# An antibody Fv against the POU-specific atypical domain of homeobox-containing protein 1

The surface covered by this binder is mostly helical, with acidic, basic and aromatic side chains lying close together. It belongs to the POU-specific atypical domain of homeobox-containing protein 1 from Caenorhabditis elegans.

Target: SQRTPMKEITTLDDPNELEEFMKQGEEACILDMKTFITQYSLRQTTVAMMTGVSQPYISKLLNGNHRELSLRCRKNIYCWYLNCRRHPNKLAAFLAD

Starting Fv: VH: QVQLQESGPGLVKPSETLSLTCTVSGFSVSRSAWHWVRQAPGKGLEWLGVIYSEGSTNYNTPFTSRLTISVDTSKNQFSLKLSSVTAADTAVYYCARDSVFYFSHWGQGTLVTVSS VL: EIVLTQSPDFQSVTPKEKVTITCRASQSIGTKLHWYQQKPDQSPKLLIKHANTLVSGIPSRFSGSGSGTDFTLTINSLEAEDAATYYCQQEFILPPTFGQGTKLEIK

A model of the two together, with the target as the first chain:
């Protein structure tokens, strides 16, 4: 699915932060995101809306089928996650609708 | 190398405002999140708050009415103001850089004593 | 908020002995538990990140383990310079929190 992201939250404060995050390995990156998503009760459709990535691709990533997504796509989702961790106001505002 | 240095008065009178500045070198203050942490003599570490790159802040619950954290990008600094201080605010104050779930860089700390 | 509870609060130990310090989180934080060493009149120094990853330049006698809620810092053969206070810390679930600290002294 080709969609222009409606709310792209992928600009990191430190451009090297993504590289540091990915050094733990993508399996660990995915686990971190799943834990965060569960703790904030986020629906995959909400993640898709915030990242501009279609929900089927979000599902593939979270279920460990990450190689079915391009590296660029996976990096965008990881940047979304890191941004939400650093900017709780952005997440809170979106969840308030 | 990223380095952080706290500065400010070491003695503050009760009821006045404690004001500290952290000077960042080797990295742009606008490209990270920055924290203040304190430690009363003989006590553990207490997180005070954070300022994010877009200027928003999050303060530890006991401090929400008294604490202000701000950034001066022209001087590459961020600052702490804690109003209405008492002797309980006597502590070593540290500035620290956020690095994906941990604090990788700390200032040397500065002791602030609240005394008449 | 996540409460981190360390054990013991204080331990007097003999050099070359193995030391174990524990940290228990009030809810799961995965592997996002970090350990700091603080010597008198110094700022905290990061030892272990992400539960078990030794920071560059830290002696190999230090190690970390655990996941979920139960974490352990181990000093395999204590040196005199390891006398310090040790703190666990998390920032995975906001706000950031520290354990109360564990002070190690040389007997």
């Amino acid at each position: 699915s080709q969609r222009t992201p409606m709310k792209e939250i992928t600009t990191l404060d430190d451009p090297n932060e993504l590289e540091e995050f990915m050094k733990q390995g993508e399996e660990a990156c995915i686990l971190d995101m799943k834990t965060f998503i569960t703790q904030y009760s986020l629906r995959q459709t909400t993640v898709a809306m915030m990242t501009g990535v279609s929900q089927p691709y979000i599902s593939k990533l979270l279920n460990g089928n990450h190689r079915e997504l391009s590296l660029r796509c996976r990096k965008n989702i990881y940047c979304w996650y890191l941004n939400c961790r650093r900017h709780p106001n952005k997440l809170a505002a979106f969840l308030a609708d | 190398q990223v380095q952080l240095q706290e500065s400010g008065p070491g003695l503050v009178k009760p009821s006045e405002t404690l004001s500290l500045t952290c000077t960042v070198s080797g990295f742009s203050v606008s490209r990270s999140a920055w924290h203040w942490v304190r430690q009363a003599p003989g006590k553990g570490l207490e997180w005070l708050g954070v300022i994010y790159s877009e200027g928003s802040t999050n303060y530890n619950t006991p401090f929400t009415s008294r604490l202000t954290i701000s950034v001066d990008t022209s001087k590459n600094q961020f600052s702490l103001k804690l109003s209405s201080v008492t002797a309980a605010d006597t502590a070593v104050y540290y500035c620290a850089r956020d690095s994906v779930f941990y604090f990788s860089h700390w200032g040397q700390g500065t002791l602030v004593t609240v005394s008449s | 908020e996540i409460v981190l509870t360390q054990s013991p609060d204080f331990q007097s130990v003999t050099p070359k002995e193995k030391v174990t310090i524990t940290c228990r989180a009030s809810q799961s934080i995965g592997t996002k538990l970090h350990w700091y060493q603080q010597k008198p009149d110094q700022s905290p120094k990061l030892l272990i990140k992400h539960a078990n990853t030794l920071v560059s330049g830290i002696p190999s006698r230090f190690s970390g383990s655990g996941s979920g809620t139960d974490f352990t810092l181990t000093i395999n053969s204590l040196e005199a310079e390891d006398a310090a206070t040790y703190y666990c810390q998390q920032e995975f679930i906001l706000p950031p929190t520290f354990g109360q600290g564990t002070k190690l002294e040389i007997k």

All structures and changes in binding described here are computed, not measured. Binder residues carry H: or L: for the heavy or light chain, and target residues have no prefix. Numbering runs sequentially along each chain and follows no antibody scheme. Each design is made from, and compared with, the best so far, called the reference.

## The CDR loops and the target surface

Design 1 makes H:S32->N + H:V100->W, in CDR-H1 and CDR-H3. The starting Fv has no reliable placement on the target, so its residues have no assignable contacts. This variant is predicted to be a worse binder than the reference. Its placement is also uncertain, leaving the loss unexplained.

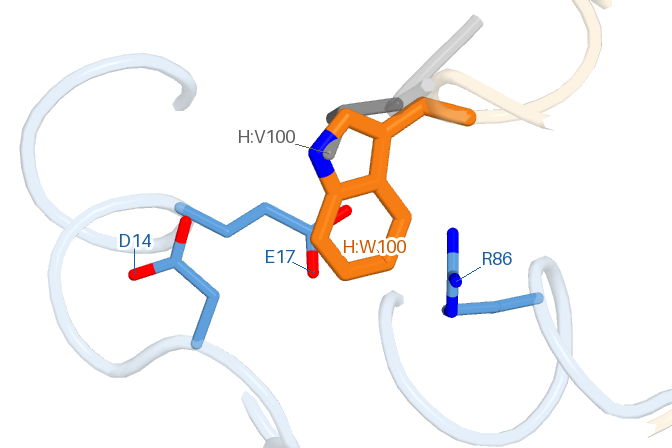
H:V100->W near D14, E17 and R86, with the old binder overlaid on the new pose, the old side chain gray, the new one orange and target residues blue. Each close-up shows one of several predicted models, with close polar atoms joined by dashes; some don't hold up in repeat predictions, and the text doesn't count them.

Design 2 combines H:A33->W + H:Y52->W + H:S53->L + L:F92->I, enlarging side chains in CDR-H1 and CDR-H2 and removing a ring from CDR-L3. Per the model, the set impairs recognition. No dependable pose shows why.

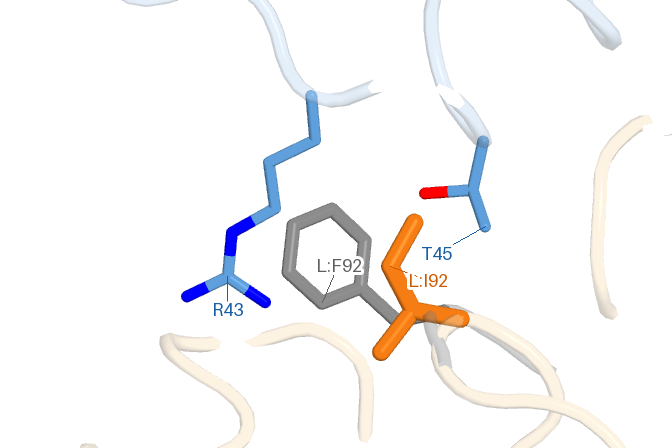
L:F92->I with R43 and T45, the old binder overlaid on the new pose.

Design 3, H:R31->H + H:S53->R + H:S99->D + L:F92->Y, redistributes charge across the heavy-chain loops and adds a hydroxyl to CDR-L3. With these substitutions, the Fv is expected to be a looser partner. Its position remains unresolved.

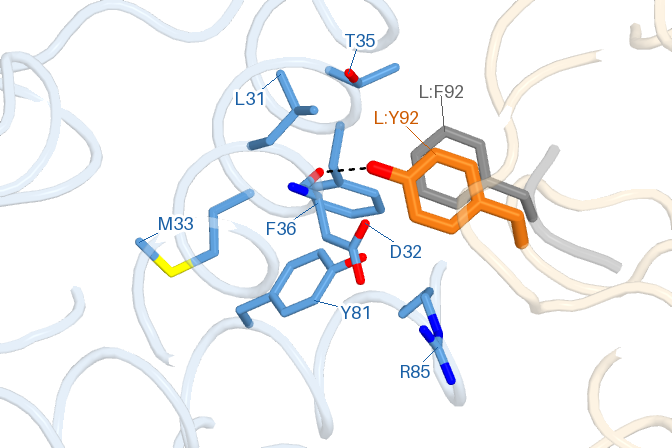
L:F92->Y among D32, T35, F36, Y81 and R85.

Design 4 changes both CDR3 loops with H:V100->W + L:L94->I. Relative to the reference, it is predicted to bind worse, again without contacts to interpret.

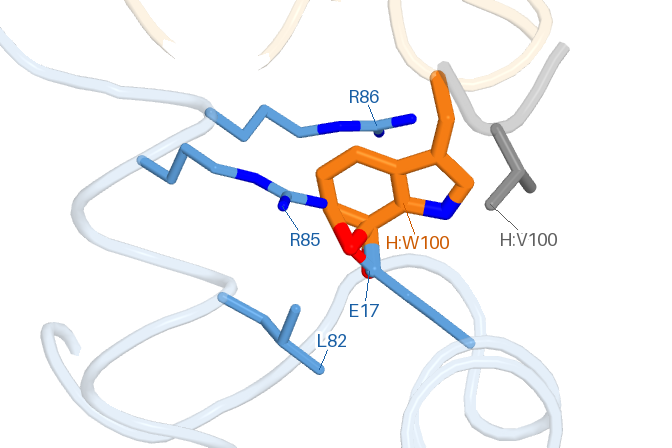
H:V100->W near E17, L82, R85 and R86, the old binder overlaid on the new pose.

Design 5, H:S56->H + H:S99->N, puts larger polar groups in CDR-H2 and CDR-H3. Next to the reference, its modelled binding is probably worse, and its placement stays unclear.

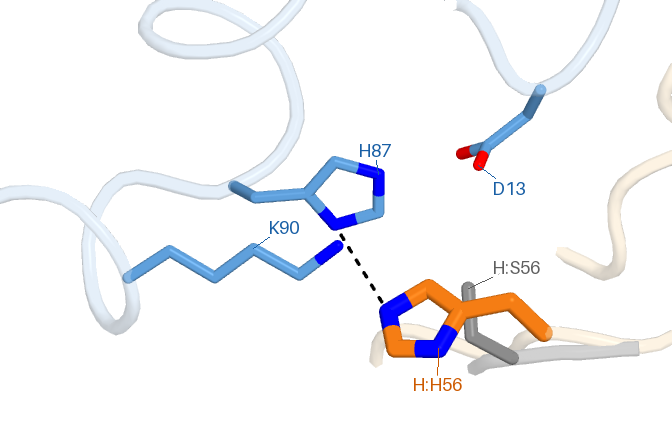
H:S56->H near D13, H87 and K90, the old binder overlaid on the new pose.

Design 6, still built on the starting Fv, makes H:S32->N + H:V100->W + L:G30->V + L:L94->I. It is predicted to be a far better binder and becomes the reference. A defined pose emerges: H:W100 hydrogen-bonds to D14 and lies against E17 and E20, L:V30 in CDR-L1 meets D32 and T35, and L:I94 rests on R86 and P88. H:N32 makes no lasting contact.

Only L:G30->V is untried in earlier designs. Valine may supply packing surface and backbone restraint that glycine lacks, but the other three have never appeared all together either, so credit belongs to the combination.

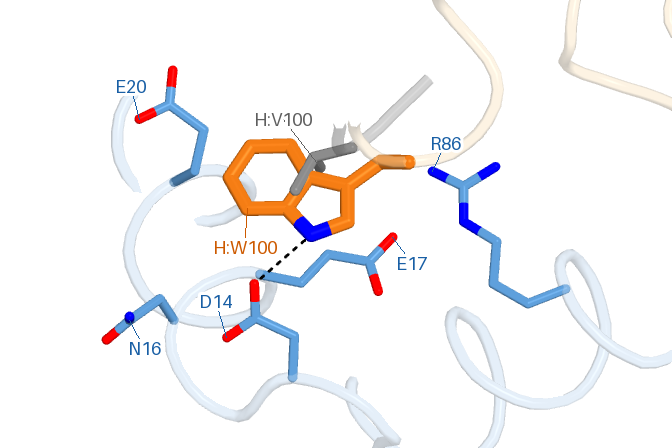
H:V100->W near D14, E17 and E20, the old binder overlaid on the new pose.

## The acidic patches and the arginine pair

Design 7 makes L:K32->S + L:E91->N. L:K32 forms a salt bridge with D32 while lying against the like-charged R85, and L:E91 pairs with R85. Per the model, recognition suffers. The serine only grazes R85, and the asparagine makes a backbone hydrogen bond to it. Losing the salt bridges is a plausible cause, though their contributions cannot be separated.

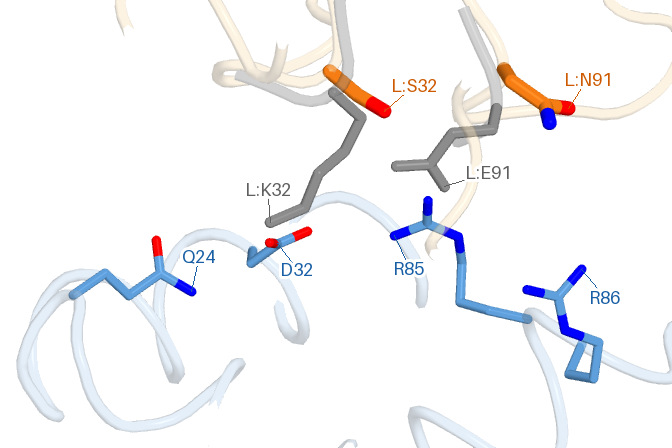
L:K32->S + L:E91->N with Q24, D32, R85 and R86.

Design 8 is H:N58->Y + H:W100->N. H:N58 lightly brushes P88 and N89, while H:W100 spans D14, E17 and E20. So altered, the Fv is expected to hold the target more loosely. The tyrosine lies along H87, P88 and N89 and adds hydrogen bonds, but H:N100 reaches only E20. Losing the broad indole surface may outweigh those gains.

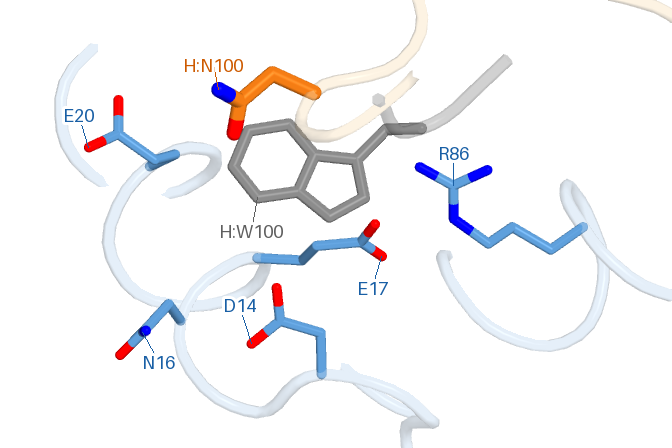
H:W100->N with D14, N16, E17 and E20.

Design 9, H:W100->V + L:I94->A, shrinks that same tryptophan and the isoleucine resting on R86 and P88. Relative to the reference, predicted binding is far worse. The valine scarcely reaches R86, while the alanine keeps P88 and gains a backbone hydrogen bond to Y40. Reduced packing in both CDR3 loops is the likely cost.

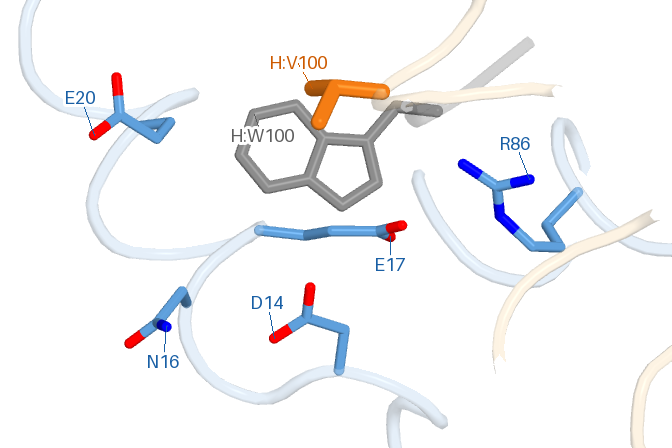
H:W100->V with D14, E17, E20 and R86.

Design 10 makes H:V29->I + L:I29->V, at CDR1 positions with no persistent target contact. Next to the reference, it binds slightly better in the model, and both substitutions are kept. Neither new residue engages the target, so contacts do not explain the gain.

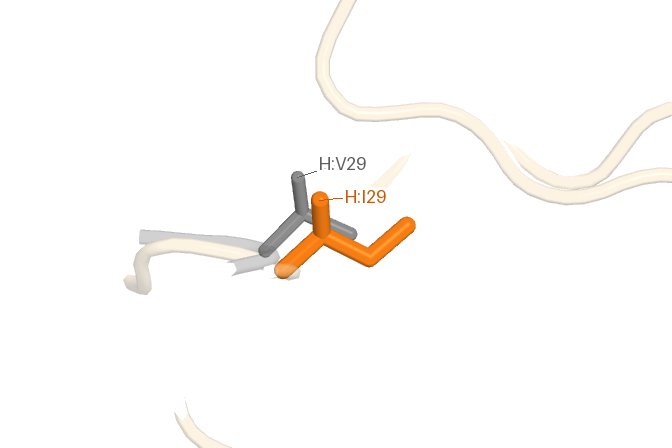
H:V29->I, with no target residue close enough to draw.

Design 11 is L:N52->T + L:E91->L. L:N52 in CDR-L2 has no stable partner on the target, whereas L:E91 now forms salt bridges with R85 and R86. The variant is predicted to be a better binder and becomes the reference. L:T52 also stays out of contact, and L:L91 makes a backbone hydrogen bond to R85. Elsewhere, H:R31 pairs with D14 as H:W100 loses its hydrogen bond there, and the charge of L:K32 no longer sits close to R85. The glutamate's salt bridges may not have repaid the cost of stripping its water, although neither substitution is tested alone.

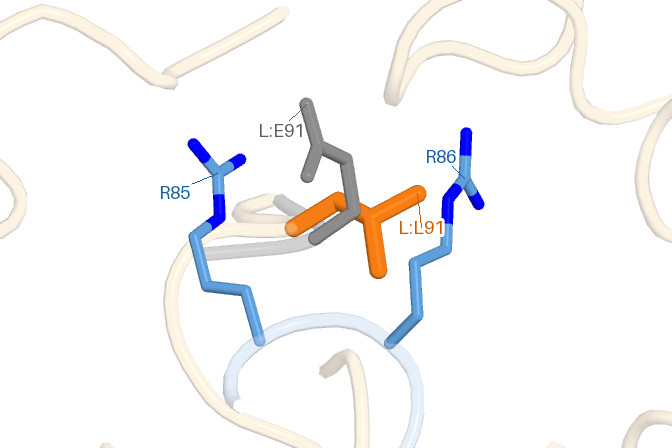
L:E91->L with R85 and R86.

Design 12 makes H:N32->S + H:E54->S + H:W100->V + L:K32->R. H:N32 grazes D14, H:E54 pairs with K90 near the like-charged D13, H:W100 covers D14, N16, E17 and E20, and L:K32 pairs with D32. Per the model, recognition is severely impaired. H:S32 still grazes D14 and H:S54 hydrogen-bonds to D13, but the valine covers only E17 and E20. The arginine keeps D32 and bonds to Q24, yet brings positive charge near R85. Less packing, renewed repulsion and lost salt bridges to K90 and D14 may all contribute.

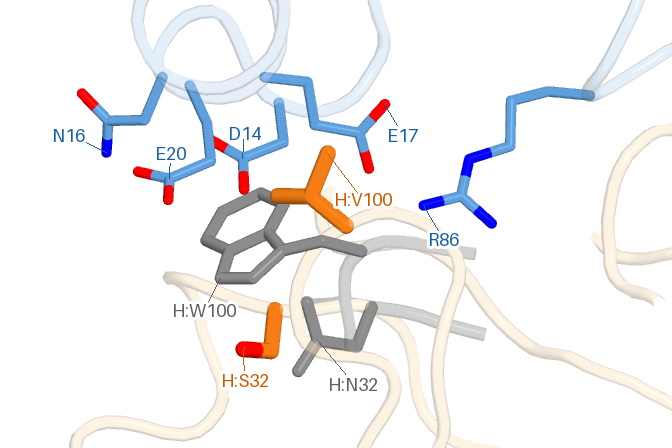
H:W100->V + H:N32->S with D14, N16, E17 and E20.

Design 13, L:Q27->N + L:K32->Q, changes the CDR-L1 residues that touch Q39 and pair with D32, respectively. With these built in, the target is expected to find the Fv a looser partner. The shorter L:N27 hardly reaches Q39, and L:Q32 hydrogen-bonds to D32 and R85. Those bonds may not make up for the lost salt bridge and packing.

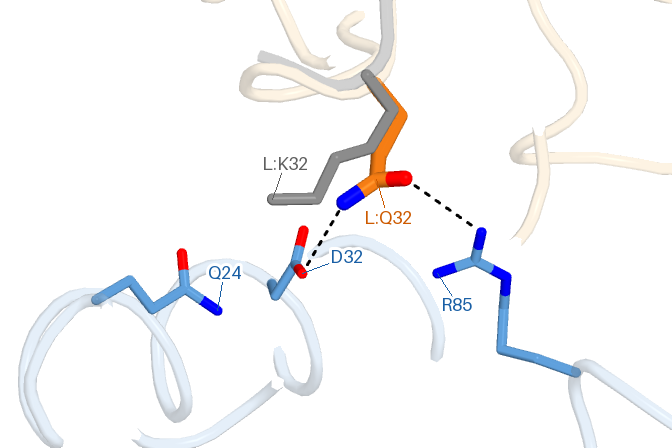
L:K32->Q with Q24, D32 and R85.

## Around F36, Y40 and L82

Design 14 makes L:L91->W + L:I93->F. L:L91 has its backbone hydrogen bond to R85, and L:I93 sits against F36 and Y40. Relative to the reference, it is computed to bind worse. Those contacts persist and L:F93 adds Q39, but H:R31 loses D14 and H:N58 loses P88 and N89. The extra bulk may disturb the heavy chain's fit.

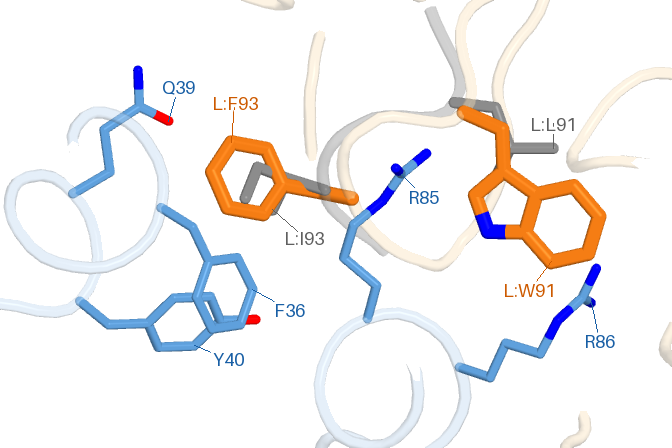
L:L91->W + L:I93->F with F36, Q39, Y40 and R85.

Design 15 is H:F101->E + L:F92->Y. H:F101 nestles among E17, L82, R85 and R86, and L:F92 against T35, F36 and R85. Next to the reference, predicted binding is far worse. The glutamate only skims E20, F21 and R85. The tyrosine hydrogen-bonds to the backbone of D32 and F36 but gives up packing against F36. Both changes sacrifice ring contacts, and an acid near E20 is probably unfavorable too.

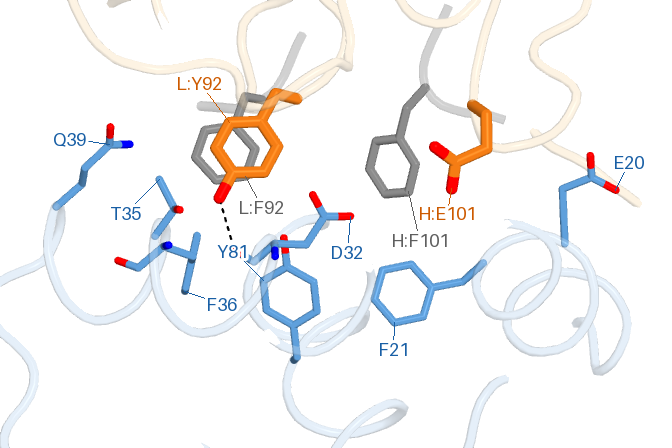
H:F101->E + L:F92->Y with E20, F21, D32, T35 and F36.

Design 16, L:F92->M + L:I93->L, replaces both residues that lie against F36. This variant is predicted to be a far worse binder. The pose shifts, with methionine against D32 and T35 and leucine against T35 and Q39, so neither covers F36 or Y40. Since both remain hydrophobic, shape appears to matter here.

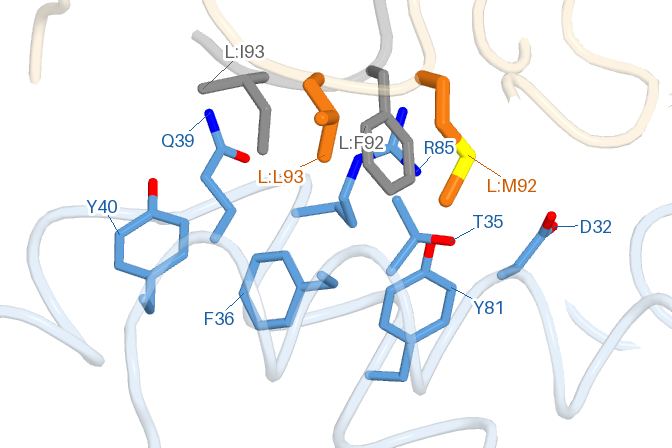
L:F92->M + L:I93->L with D32, T35, F36, Q39 and Y40.

## Around D32 and the H87 to K90 stretch

Design 17 makes H:W100->S + L:K32->Y, replacing the indole over D14, N16, E17 and E20 and the lysine paired with D32. Per the model, recognition stays about the same, and the reference is unchanged. The serine touches only E20, but the tyrosine both hydrogen-bonds to and lies against D32 and R85. A gain on the light chain may be offsetting a loss on the heavy chain.

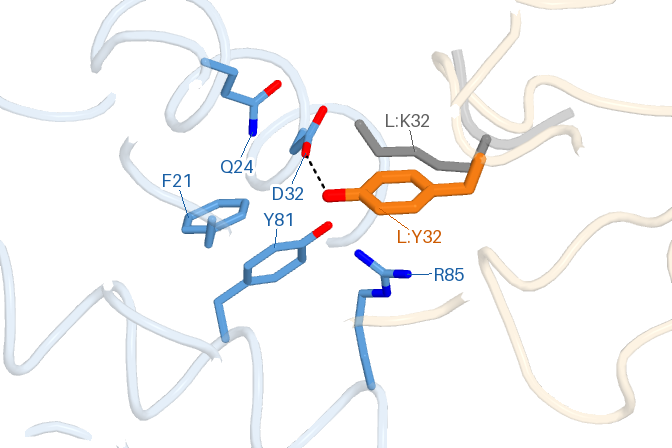
L:K32->Y with F21, Q24, D32, Y81 and R85.

Design 18 combines H:E54->D + H:N58->D + L:K32->S + L:L91->Y. H:E54 pairs with K90, H:N58 meets P88 and N89, L:K32 pairs with D32, and L:L91 has its backbone bond to R85. With these substitutions, the Fv is expected to be a looser partner. The aspartates and tyrosine preserve those contacts, while the serine trades D32 for a hydrogen bond to R85. That lost salt bridge, along with the one from H:R31 to D14, may account for the decline.

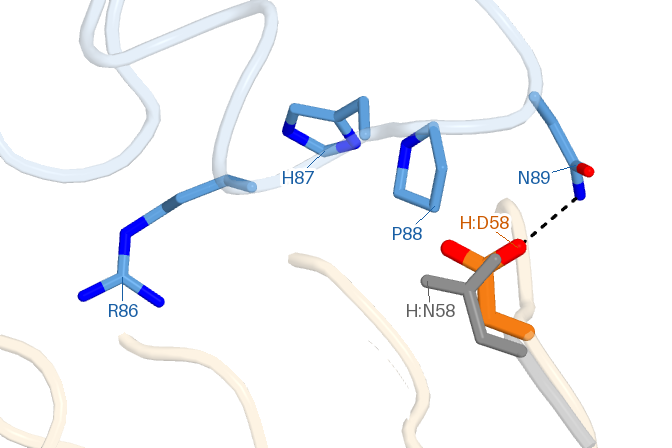
H:N58->D with R86, H87, P88 and N89.

## The whole interface

Design 11 is the best overall and is predicted to bind far better than the starting Fv, with a confidently modelled interface. It carries H:V29->I + H:S32->N + H:V100->W + L:I29->V + L:G30->V + L:N52->T + L:E91->L + L:L94->I.

Final Fv: VH: QVQLQESGPGLVKPSETLSLTCTVSGFSISRNAWHWVRQAPGKGLEWLGVIYSEGSTNYNTPFTSRLTISVDTSKNQFSLKLSSVTAADTAVYYCARDSWFYFSHWGQGTLVTVSS VL: EIVLTQSPDFQSVTPKEKVTITCRASQSVVTKLHWYQQKPDQSPKLLIKHATTLVSGIPSRFSGSGSGTDFTLTINSLEAEDAATYYCQQLFIIPPTFGQGTKLEIK

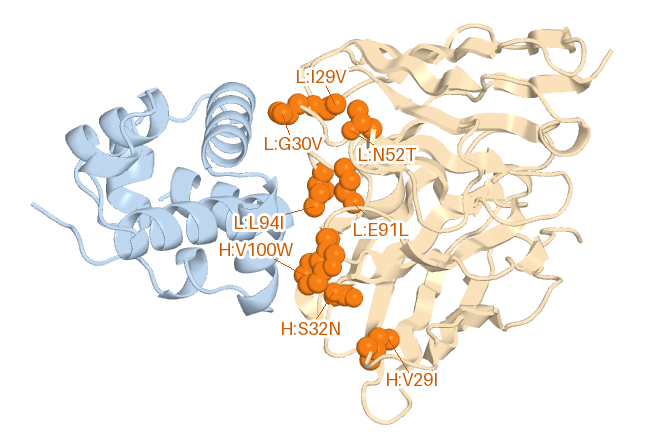
The final complex, with the target pale blue, the binder pale orange and side chains that differ from the start as orange spheres.

Because substitutions always come in groups, preferences at single positions are inferences. The predictions favor closely fitted hydrophobic side chains, even on this charged surface: H:F101 against L82 and the arginine pair, L:F92 and L:I93 over F36 and Y40, L:V30 on L31 and T35, and L:I94 on P88. They also favor a broad ring at H:100 across D14 to E20, although tryptophan is not sufficient by itself and its loss is tolerated alongside L:Y32.

Around this core, the favored interface pairs H:R31 with D14, H:E54 with K90 and H:D98 with R86, while H:Y52 and H:N58 hold the stretch from R86 to N89. L:32 does best as a lysine paired with D32, or possibly a tyrosine spanning D32 and R85, and L:91 needs no charge. The predictions argue against serine or glutamine at L:32, an acid at H:101, added aromatic bulk at L:91 and L:93, and even conservative substitutions that uncover F36 and Y40.